Designing a minibinder for a Chryseobacterium NIPSNAP family protein

The site on this NIPSNAP family protein from Chryseobacterium posed a mixed chemical problem. A binder had to cover a helix where methionine and alanine lay among charged lysines, meet the polar groups of an adjoining loop, and reach a cluster of aromatic side chains. All structures and binding outcomes here were predicted by computation, and none was measured.

Target sequence: MYEISKENKQIFLDRFRDHALRIMKKYSFTIVSIWESEFNEKTEFVYLLEWKDENVMKTAWQGFMTDKEWKDIKMQTAKQYGNFVNEIEDRILKLTDFSPEKRLLK

Starting binder: SKEFEALLEFLKSFREKAKNFDKEVPEAFEKLLKKVEEDYEKGEEKLSPETEKLLKEFDNEFEKYLDKQRV

This is the structural model for those sequences.
Amino acid sequence: MYEISKENKQIFLDRFRDHALRIMKKYSFTIVSIWESEFNEKTEFVYLLEWKDENVMKTAWQGFMTDKEWKDIKMQTAKQYGNFVNEIEDRILKLTDFSPEKRLLK
Amino acid sequence: SKEFEALLEFLKSFREKAKNFDKEVPEAFEKLLKKVEEDYEKGEEKLSPETEKLLKEFDNEFEKYLDKQRV
């Protein structure tokens, strides 16, 4: 979950849609869903990923975070538009056996 | 030089935006801006070794901040 700048919300969303998604696929990310919200005067962006195990997750994130194209895009957009992200929170979730949609390990 | 003038132009345009970053980025930015402004007032046309060091320090802090920002 990301708290993002309200002023630069659309630019952040466009960057994710046009660049982050494509590069994530390069590193075998499985993106389940992508959400936005306005809550308590905070603009929030949330996405849900699915992983086979923790090692696969760590390897994929390492690749994505060190990807030169992605690093360059983050640098250039931050220099052009300023800060997008105020706060980041993430969690590892375990799917319950009573979930209406059962996405077990693949 | 074009390099010096481009750096000064970027720093001027980034001044207001720098305030919205984590503390380390604005601190490195202000050190760099102060040195570049001083050199400009002295008529310098090339980046001094000290200015290049401060630029590298700013870039490092900026990259560290962006590395926390996965997306």
């Amino acid at each position: 979950m990301y708290e993002i700048s309200k002023e630069n919300k659309q630019i952040f969303l466009d960057r994710f849609r046009d660049h982050a998604l494509r590069i994530m696929k390069k590193y075998s990310f499985t993106i389940v869903s992508i959400w936005e919200s306005e809550f308590n005067e905070k603009t929030e962006f949330v996405y849900l990923l699915e992983w086979k195990d923790e090692n696969v997750m760590k390897t994929a994130w390492q690749g994505f975070m060190t990807d030169k194209e992605w690093k360059d895009i983050k640098m250039q957009t931050a220099k052009q538009y300023g800060n997008f992200v105020n706060e980041i929170e993430d969690r590892i979730l375990k799917l319950t056996d009573f979930s209406p949609e059962k996405r077990l390990l693949k | 030089s074009k390099e010096f003038e481009a750096l000064l132009e970027f720093l001027k345009s980034f001044r207001e935006k720098a305030k919205n970053f984590d503390k380390e980025v604005p601190e490195a930015f202000e050190k760099l801006l102060k040195k570049v402004e001083e050199d400009y007032e002295k008529g310098e046309e090339k980046l001094s070794p000290e200015t290049e060091k401060l630029l590298k320090e700013f870039d490092n802090e900026f990259e560290k901040y962006l590395d926390k920002q996965r997306v």

The binder had three helices. Its Phe10 and Phe14, on the first, rested against target Lys79, while its Lys17, Asn20 and Phe21 met the target from Gln80 to Asn83. The third helix laid Phe62, Glu63 and Leu66 along the target's lysine-rich helix, and a short tail carried Val71 into the aromatic cluster. Each trial altered the template, meaning the best design so far.

In trial 1, F21N+Q69D, computed binding went down. Binder Phe21, in a loop, had covered target Gly82 and Asn83, and the tail's Gln69 had lain against target Val85 and Ile88. Losing the ring or placing a charge beside nonpolar residues could each have been costly, but the mutant had no reliable pose to examine.

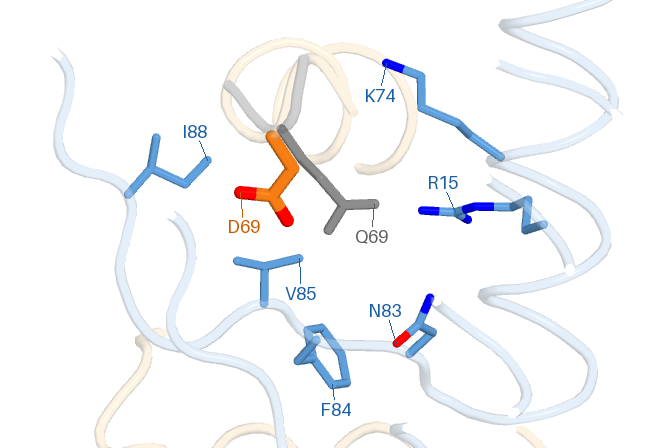
Q69D near target Lys74, Val85 and Ile88, with the old side chain gray, the new one orange and target residues blue. In every panel, a dashed line is a polar contact in that particular model; a bond that most other predictions lack is treated as absent in the text.

Trial 2, F21S+D67Q, also lowered computed binding, and left the binder's placement uncertain. Binder Asp67, on the third helix, had only grazed the target. Removal of the Phe21 ring was the shared suspect in these two trials, although neither isolated it.

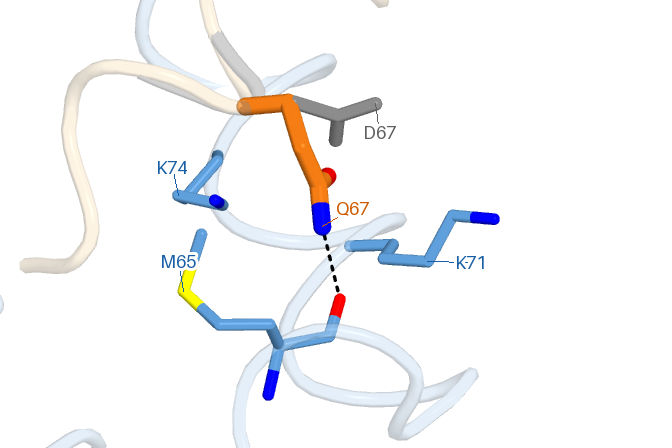
D67Q beside target Met65, Lys71 and Lys74.

With R70L+V71M in trial 3, computed binding fell. In the binder's tail, Arg70 had leaned on target Trp61 and Met65 and formed a salt bridge with Asp90, while binder Val71 sat among target Tyr2, Phe16, Tyr47 and Phe64. The longer methionine may have fitted that cluster poorly, or leucine may have replaced arginine badly. No dependable complex emerged to distinguish these possibilities.

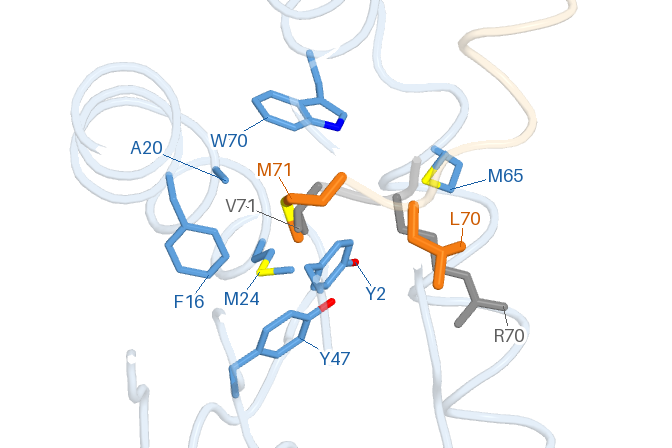
R70L+V71M among target Tyr2, Phe16, Tyr47, Met65 and Trp70.

K17Y+L66I left computed binding about level in trial 4 and was not kept. Binder Ile66 retained leucine's packing against target Lys74, Met75 and Ala78 and added Phe84, but lost the backbone hydrogen bond to Lys74. Binder Tyr17 met target Phe84 and the backbone of Val85, and the binder's Phe14 and Phe21 also changed partners, suggesting a different arrangement of similar merit.

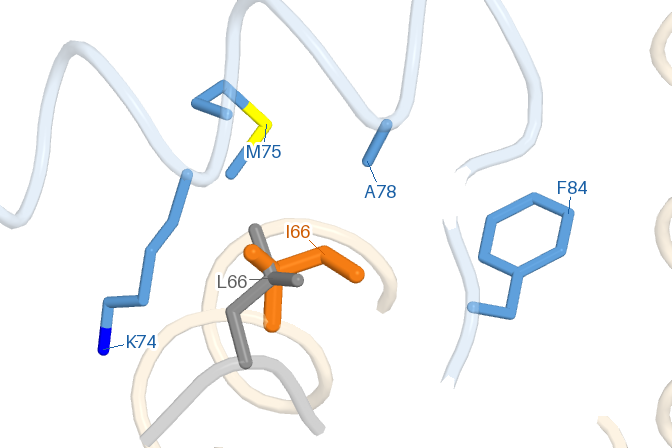
L66I with target Lys74, Met75, Ala78 and Phe84.

Trial 5 introduced N20G+Y65Q, and computed binding went up, making this the new template. Binder Gly20, at the end of the first helix, kept the backbone hydrogen bond to target Asn83. On the third helix, Tyr65 had touched and hydrogen-bonded to that same asparagine, whereas Gln65 made no lasting contact. The contacts did not explain the gain. Glycine may have eased the turn, or removing tyrosine may have relieved crowding.

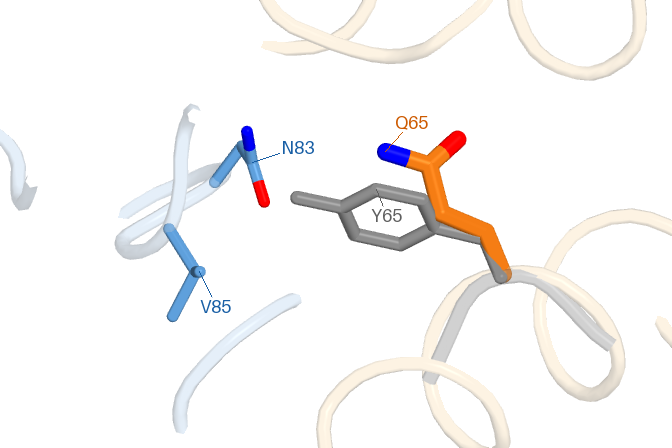
Y65Q near target Asn83 and Val85.

E63V+Q65N, in trial 6, sent computed binding sharply down, with no trustworthy pose. Valine could not keep the salt bridge from binder Glu63 to target Lys71, a plausible cause given that binder Gln65 had no stable partner. However, both valine and asparagine favor helices less than the residues they replaced, so the third helix itself may have suffered.

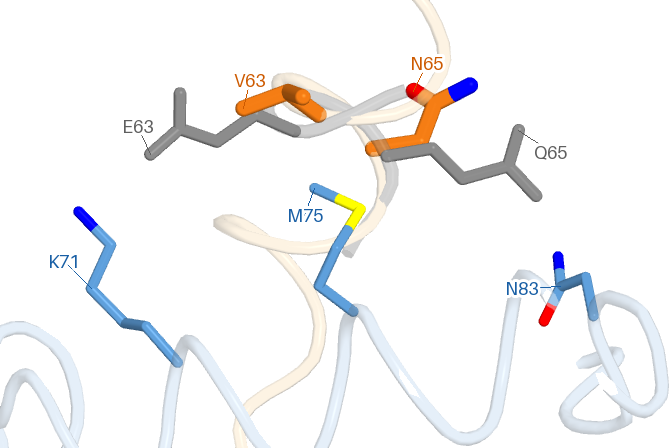
E63V+Q65N with target Lys71, Met75 and Asn83.

After K68A in trial 7, computed binding was essentially unchanged, and the template stayed. Lysine and alanine alike, at the end of the binder's third helix, only brushed target Ile88. The tail rearranged its backbone hydrogen bonds to target Tyr2 and Lys74, but the lysine side chain appeared dispensable.

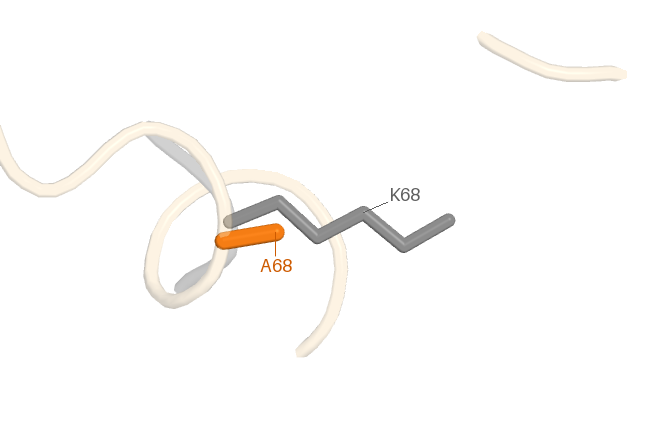
K68A, with no target residue close enough to be drawn.

Trial 8, F14Y+K17Q, made little difference to computed binding and was set aside. Binder Tyr14 no longer lay on target Lys79, and binder Gln17 met target Ser5, Phe84 and the backbone of Tyr81. The binder's Phe21 moved from target Gly82 and Asn83 to Glu3, Ile4 and Ser5. As in trial 4, this part of the binder seemed able to settle elsewhere without benefit.

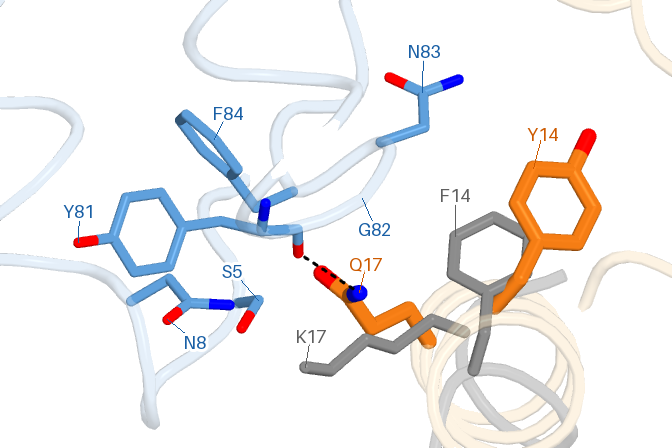
F14Y+K17Q, with the old binder laid onto the new pose, near target Ser5, Tyr81, Asn83 and Phe84.

F14K alone brought computed binding down in trial 9, and the complex could not be modelled with confidence. The binder's Phe14 had rested on target Lys79, whose hydrocarbon stem offers a ring a nonpolar surface. The mutation removed that ring and probably brought two positive charges together.

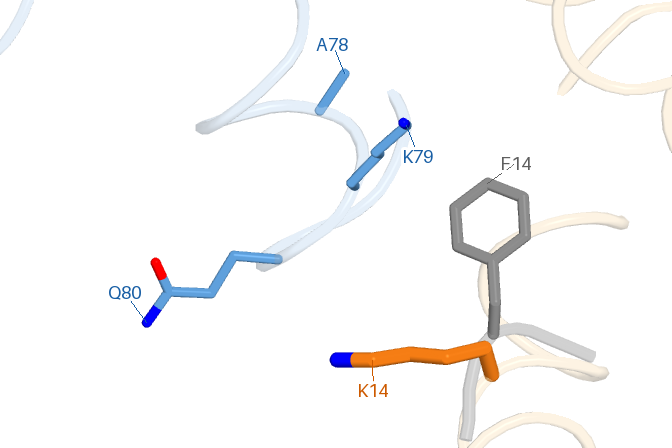
F14K beside target Ala78, Lys79 and Gln80.

In trial 10, F14S likewise reduced computed binding and gave no settled pose. Serine is uncharged, so repulsion could not account for both results. Since tyrosine had been tolerated alongside K17Q, the likelier need at binder position 14 was a large, mostly nonpolar ring, whether to touch the target or to support the binder's own fold.

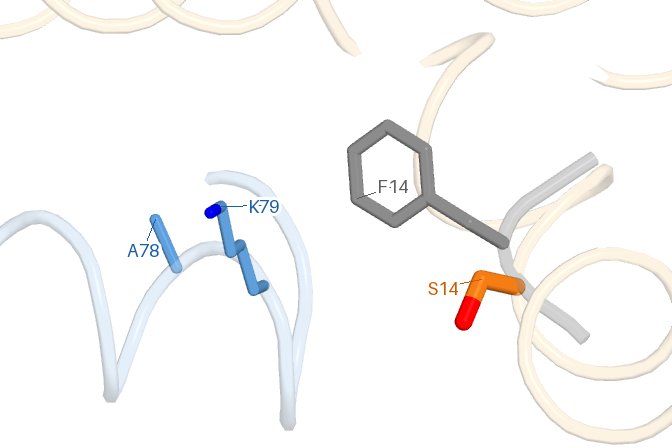
F14S beside target Ala78 and Lys79.

Trial 11 made the single mutation F62L, and computed binding went up by a large margin. On the binder's third helix, Phe62 had contacted target Met75, Ala78 and Lys79. Leucine kept Met75 and Lys79, while Ala78 passed to binder Phe21, and binder Glu63 and Leu66 gained packing against target Lys71 and Lys74, respectively. Although binder Gln69 lost a backbone hydrogen bond, the smaller side chain apparently let its neighbors seat more closely. This design became the template.

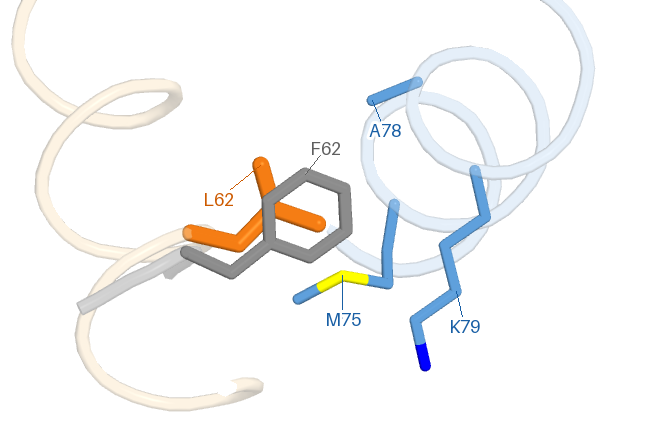
F62L against target Met75, Ala78 and Lys79.

L33F, in trial 12, held computed binding about where it was and was not carried forward. Neither side chain at this position on the binder's second helix engaged the target. Binder Phe21 lost its touch on target Ala78, suggesting that this contact alone did not explain the preceding gain.

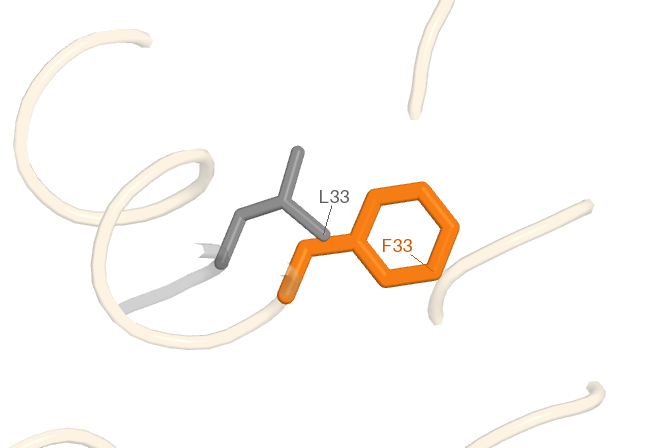
L33F, with no target residue within drawing distance.

With E9D+K17P in trial 13, computed binding declined. Binder position 9 remained clear of the target. Binder Lys17 had lain along target Gln80, Tyr81 and Gly82 and hydrogen-bonded to the Gln80 backbone, but proline scarcely reached Gly82. That lost reach may have mattered, as may the tendency of both proline and aspartate to weaken a helix.

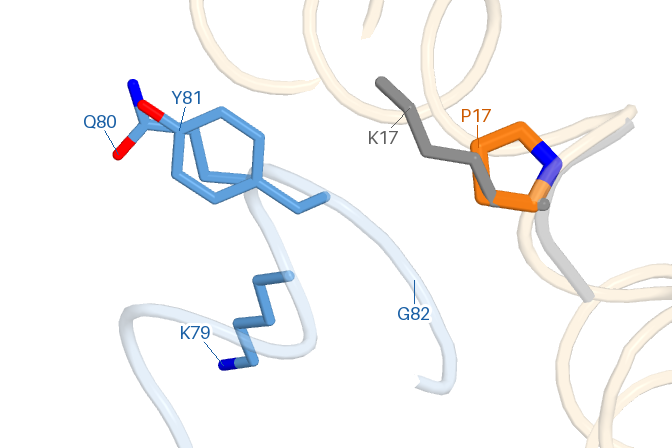
K17P near target Lys79, Gln80, Tyr81 and Gly82.

Trial 14, E38R+R70P, raised computed binding, and both mutations entered the template. Binder Pro70 gave up the salt bridge to target Asp90 but kept the packing on Trp61 and Met65 and the backbone hydrogen bond to Trp70. Binder Asp67 gained a salt bridge to target Lys71, and binder Gln69 switched its backbone hydrogen bond from target Tyr2 to Lys74. Proline may have stiffened the tail in a useful shape, though a contribution from Arg38, out of contact on the binder's second helix, could not be excluded.

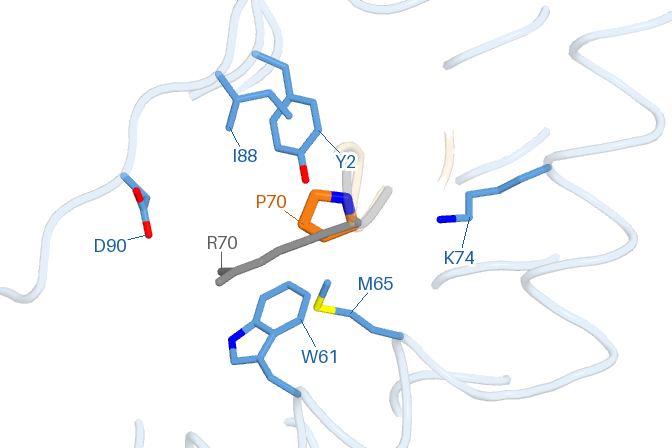
R70P with target Trp61, Met65, Lys74 and Asp90.

For K2N+E45R in trial 15, computed binding rose, and the pair was adopted. Both positions lay in binder loops with no persistent target contact before or after, so the interface offered no explanation. An effect on the binder's fold or charge distribution was possible.

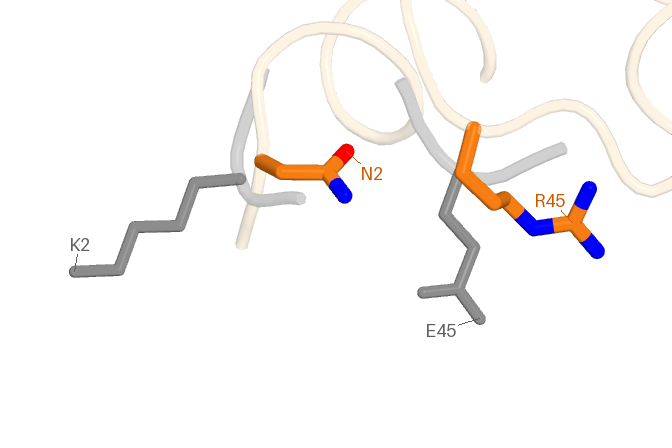
K2N+E45R, with no target residue near enough to appear.

F21Y drove computed binding far down in trial 16. Binder Tyr21 still covered target Gly82 and Asn83 and even added a hydrogen bond to the Asn83 backbone, but it no longer reached Ala78. Binder Lys17 also lost target Gly82, and binder Asp67 lost its salt bridge to target Lys71. Accommodating one hydroxyl seemed to have shifted the binder at a cost the new bond did not repay.

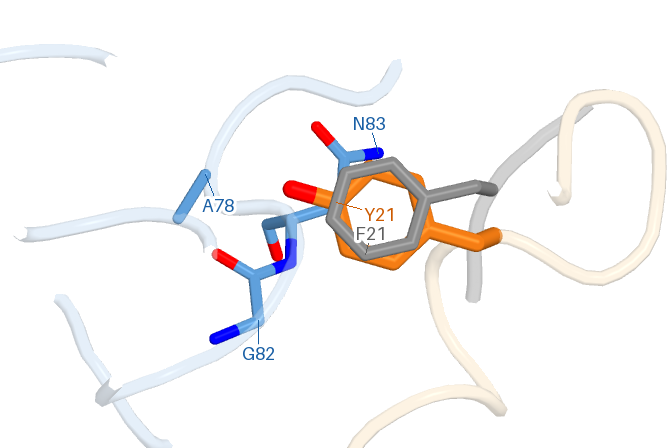
F21Y against target Ala78, Gly82 and Asn83.

Trial 17 combined F14H+P70G, and computed binding dropped steeply. Binder His14 engaged target Gln80 instead of Lys79, while the binder's Lys17 and Phe21 lost some packing. In the tail, Gly70 made backbone hydrogen bonds to target Tyr2 and Trp70 but had no side chain for Trp61 and Met65. The more polar ring, the more flexible tail, or both could have been responsible.

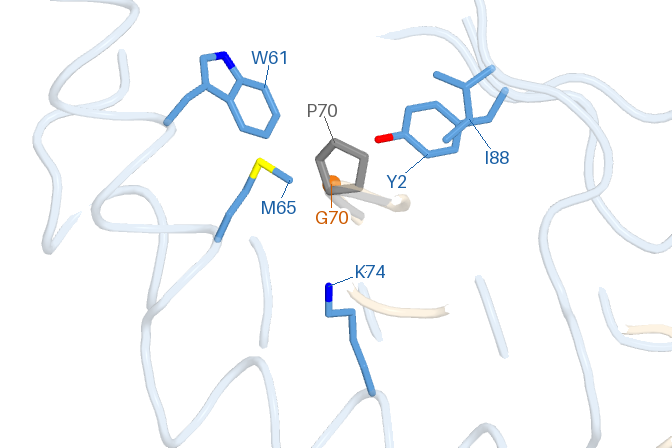
P70G near target Tyr2, Trp61 and Met65.

K23P+K31R barely moved computed binding in trial 18, and the template was retained. Both positions lay on the binder's second helix, without steady target contacts in either form. As in trial 12, binder Phe21 slipped off target Ala78 at no evident cost.

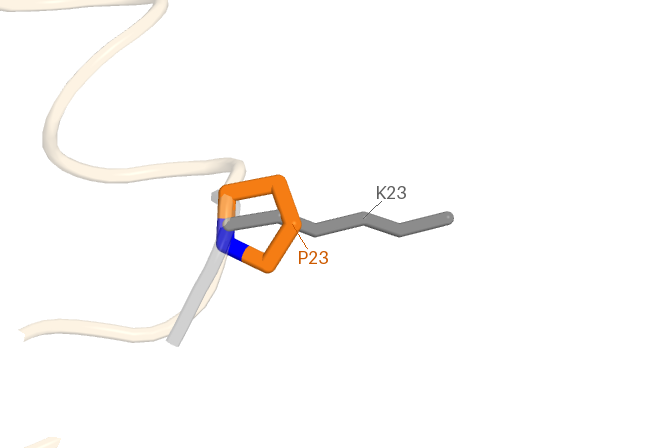
K23P, with no target residue close enough to be shown.

The best design overall was the template from trial 15, carrying K2N+N20G+E38R+E45R+F62L+Y65Q+R70P. Its computed binding was far above that of the starting binder, and its interface was confidently predicted.

Final binder: SNEFEALLEFLKSFREKAKGFDKEVPEAFEKLLKKVERDYEKGERKLSPETEKLLKEFDNELEKQLDKQPV

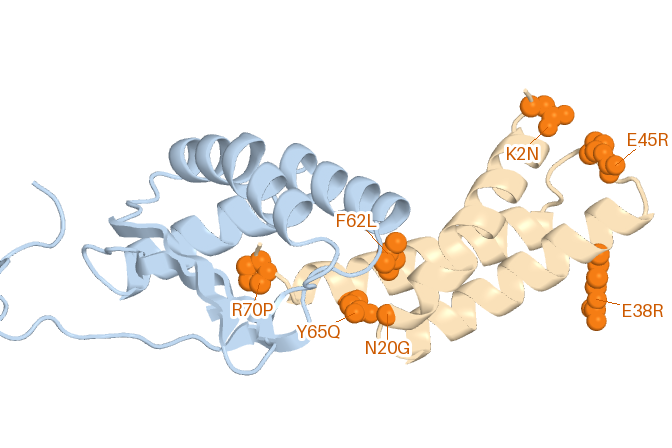
The whole final complex, with the target pale blue, the binder pale orange and side chains that differ from the start as orange spheres.

Along the target's lysine-rich helix, the predictions favored moderately sized nonpolar side chains flanked by acids. Leucine at binder position 62 was the clearest single gain, and it shared target Met75 with binder Leu66. Around them, binder Asp59 paired with target Lys79, and binder Glu63 and Asp67 with target Lys71. Toward the target loop, the predictions favored a large, mostly nonpolar ring at binder position 14, a long side chain at 17 and phenylalanine specifically at 21. The preferred tail set Pro70 on target Trp61 and Met65 and the binder's Val71 in the aromatic cluster, although that evidence, like the support for binder Gly20 and Gln65, came from paired mutations.

The changes most clearly predicted to weaken binding were lysine or serine at binder position 14 and tyrosine at 21. Paired trials also cautioned against removing the acid at 63, placing proline at 17 and loosening the tail with glycine. On the whole, the models favored close nonpolar fit, and new hydrogen bonds did not reliably make up for losing it.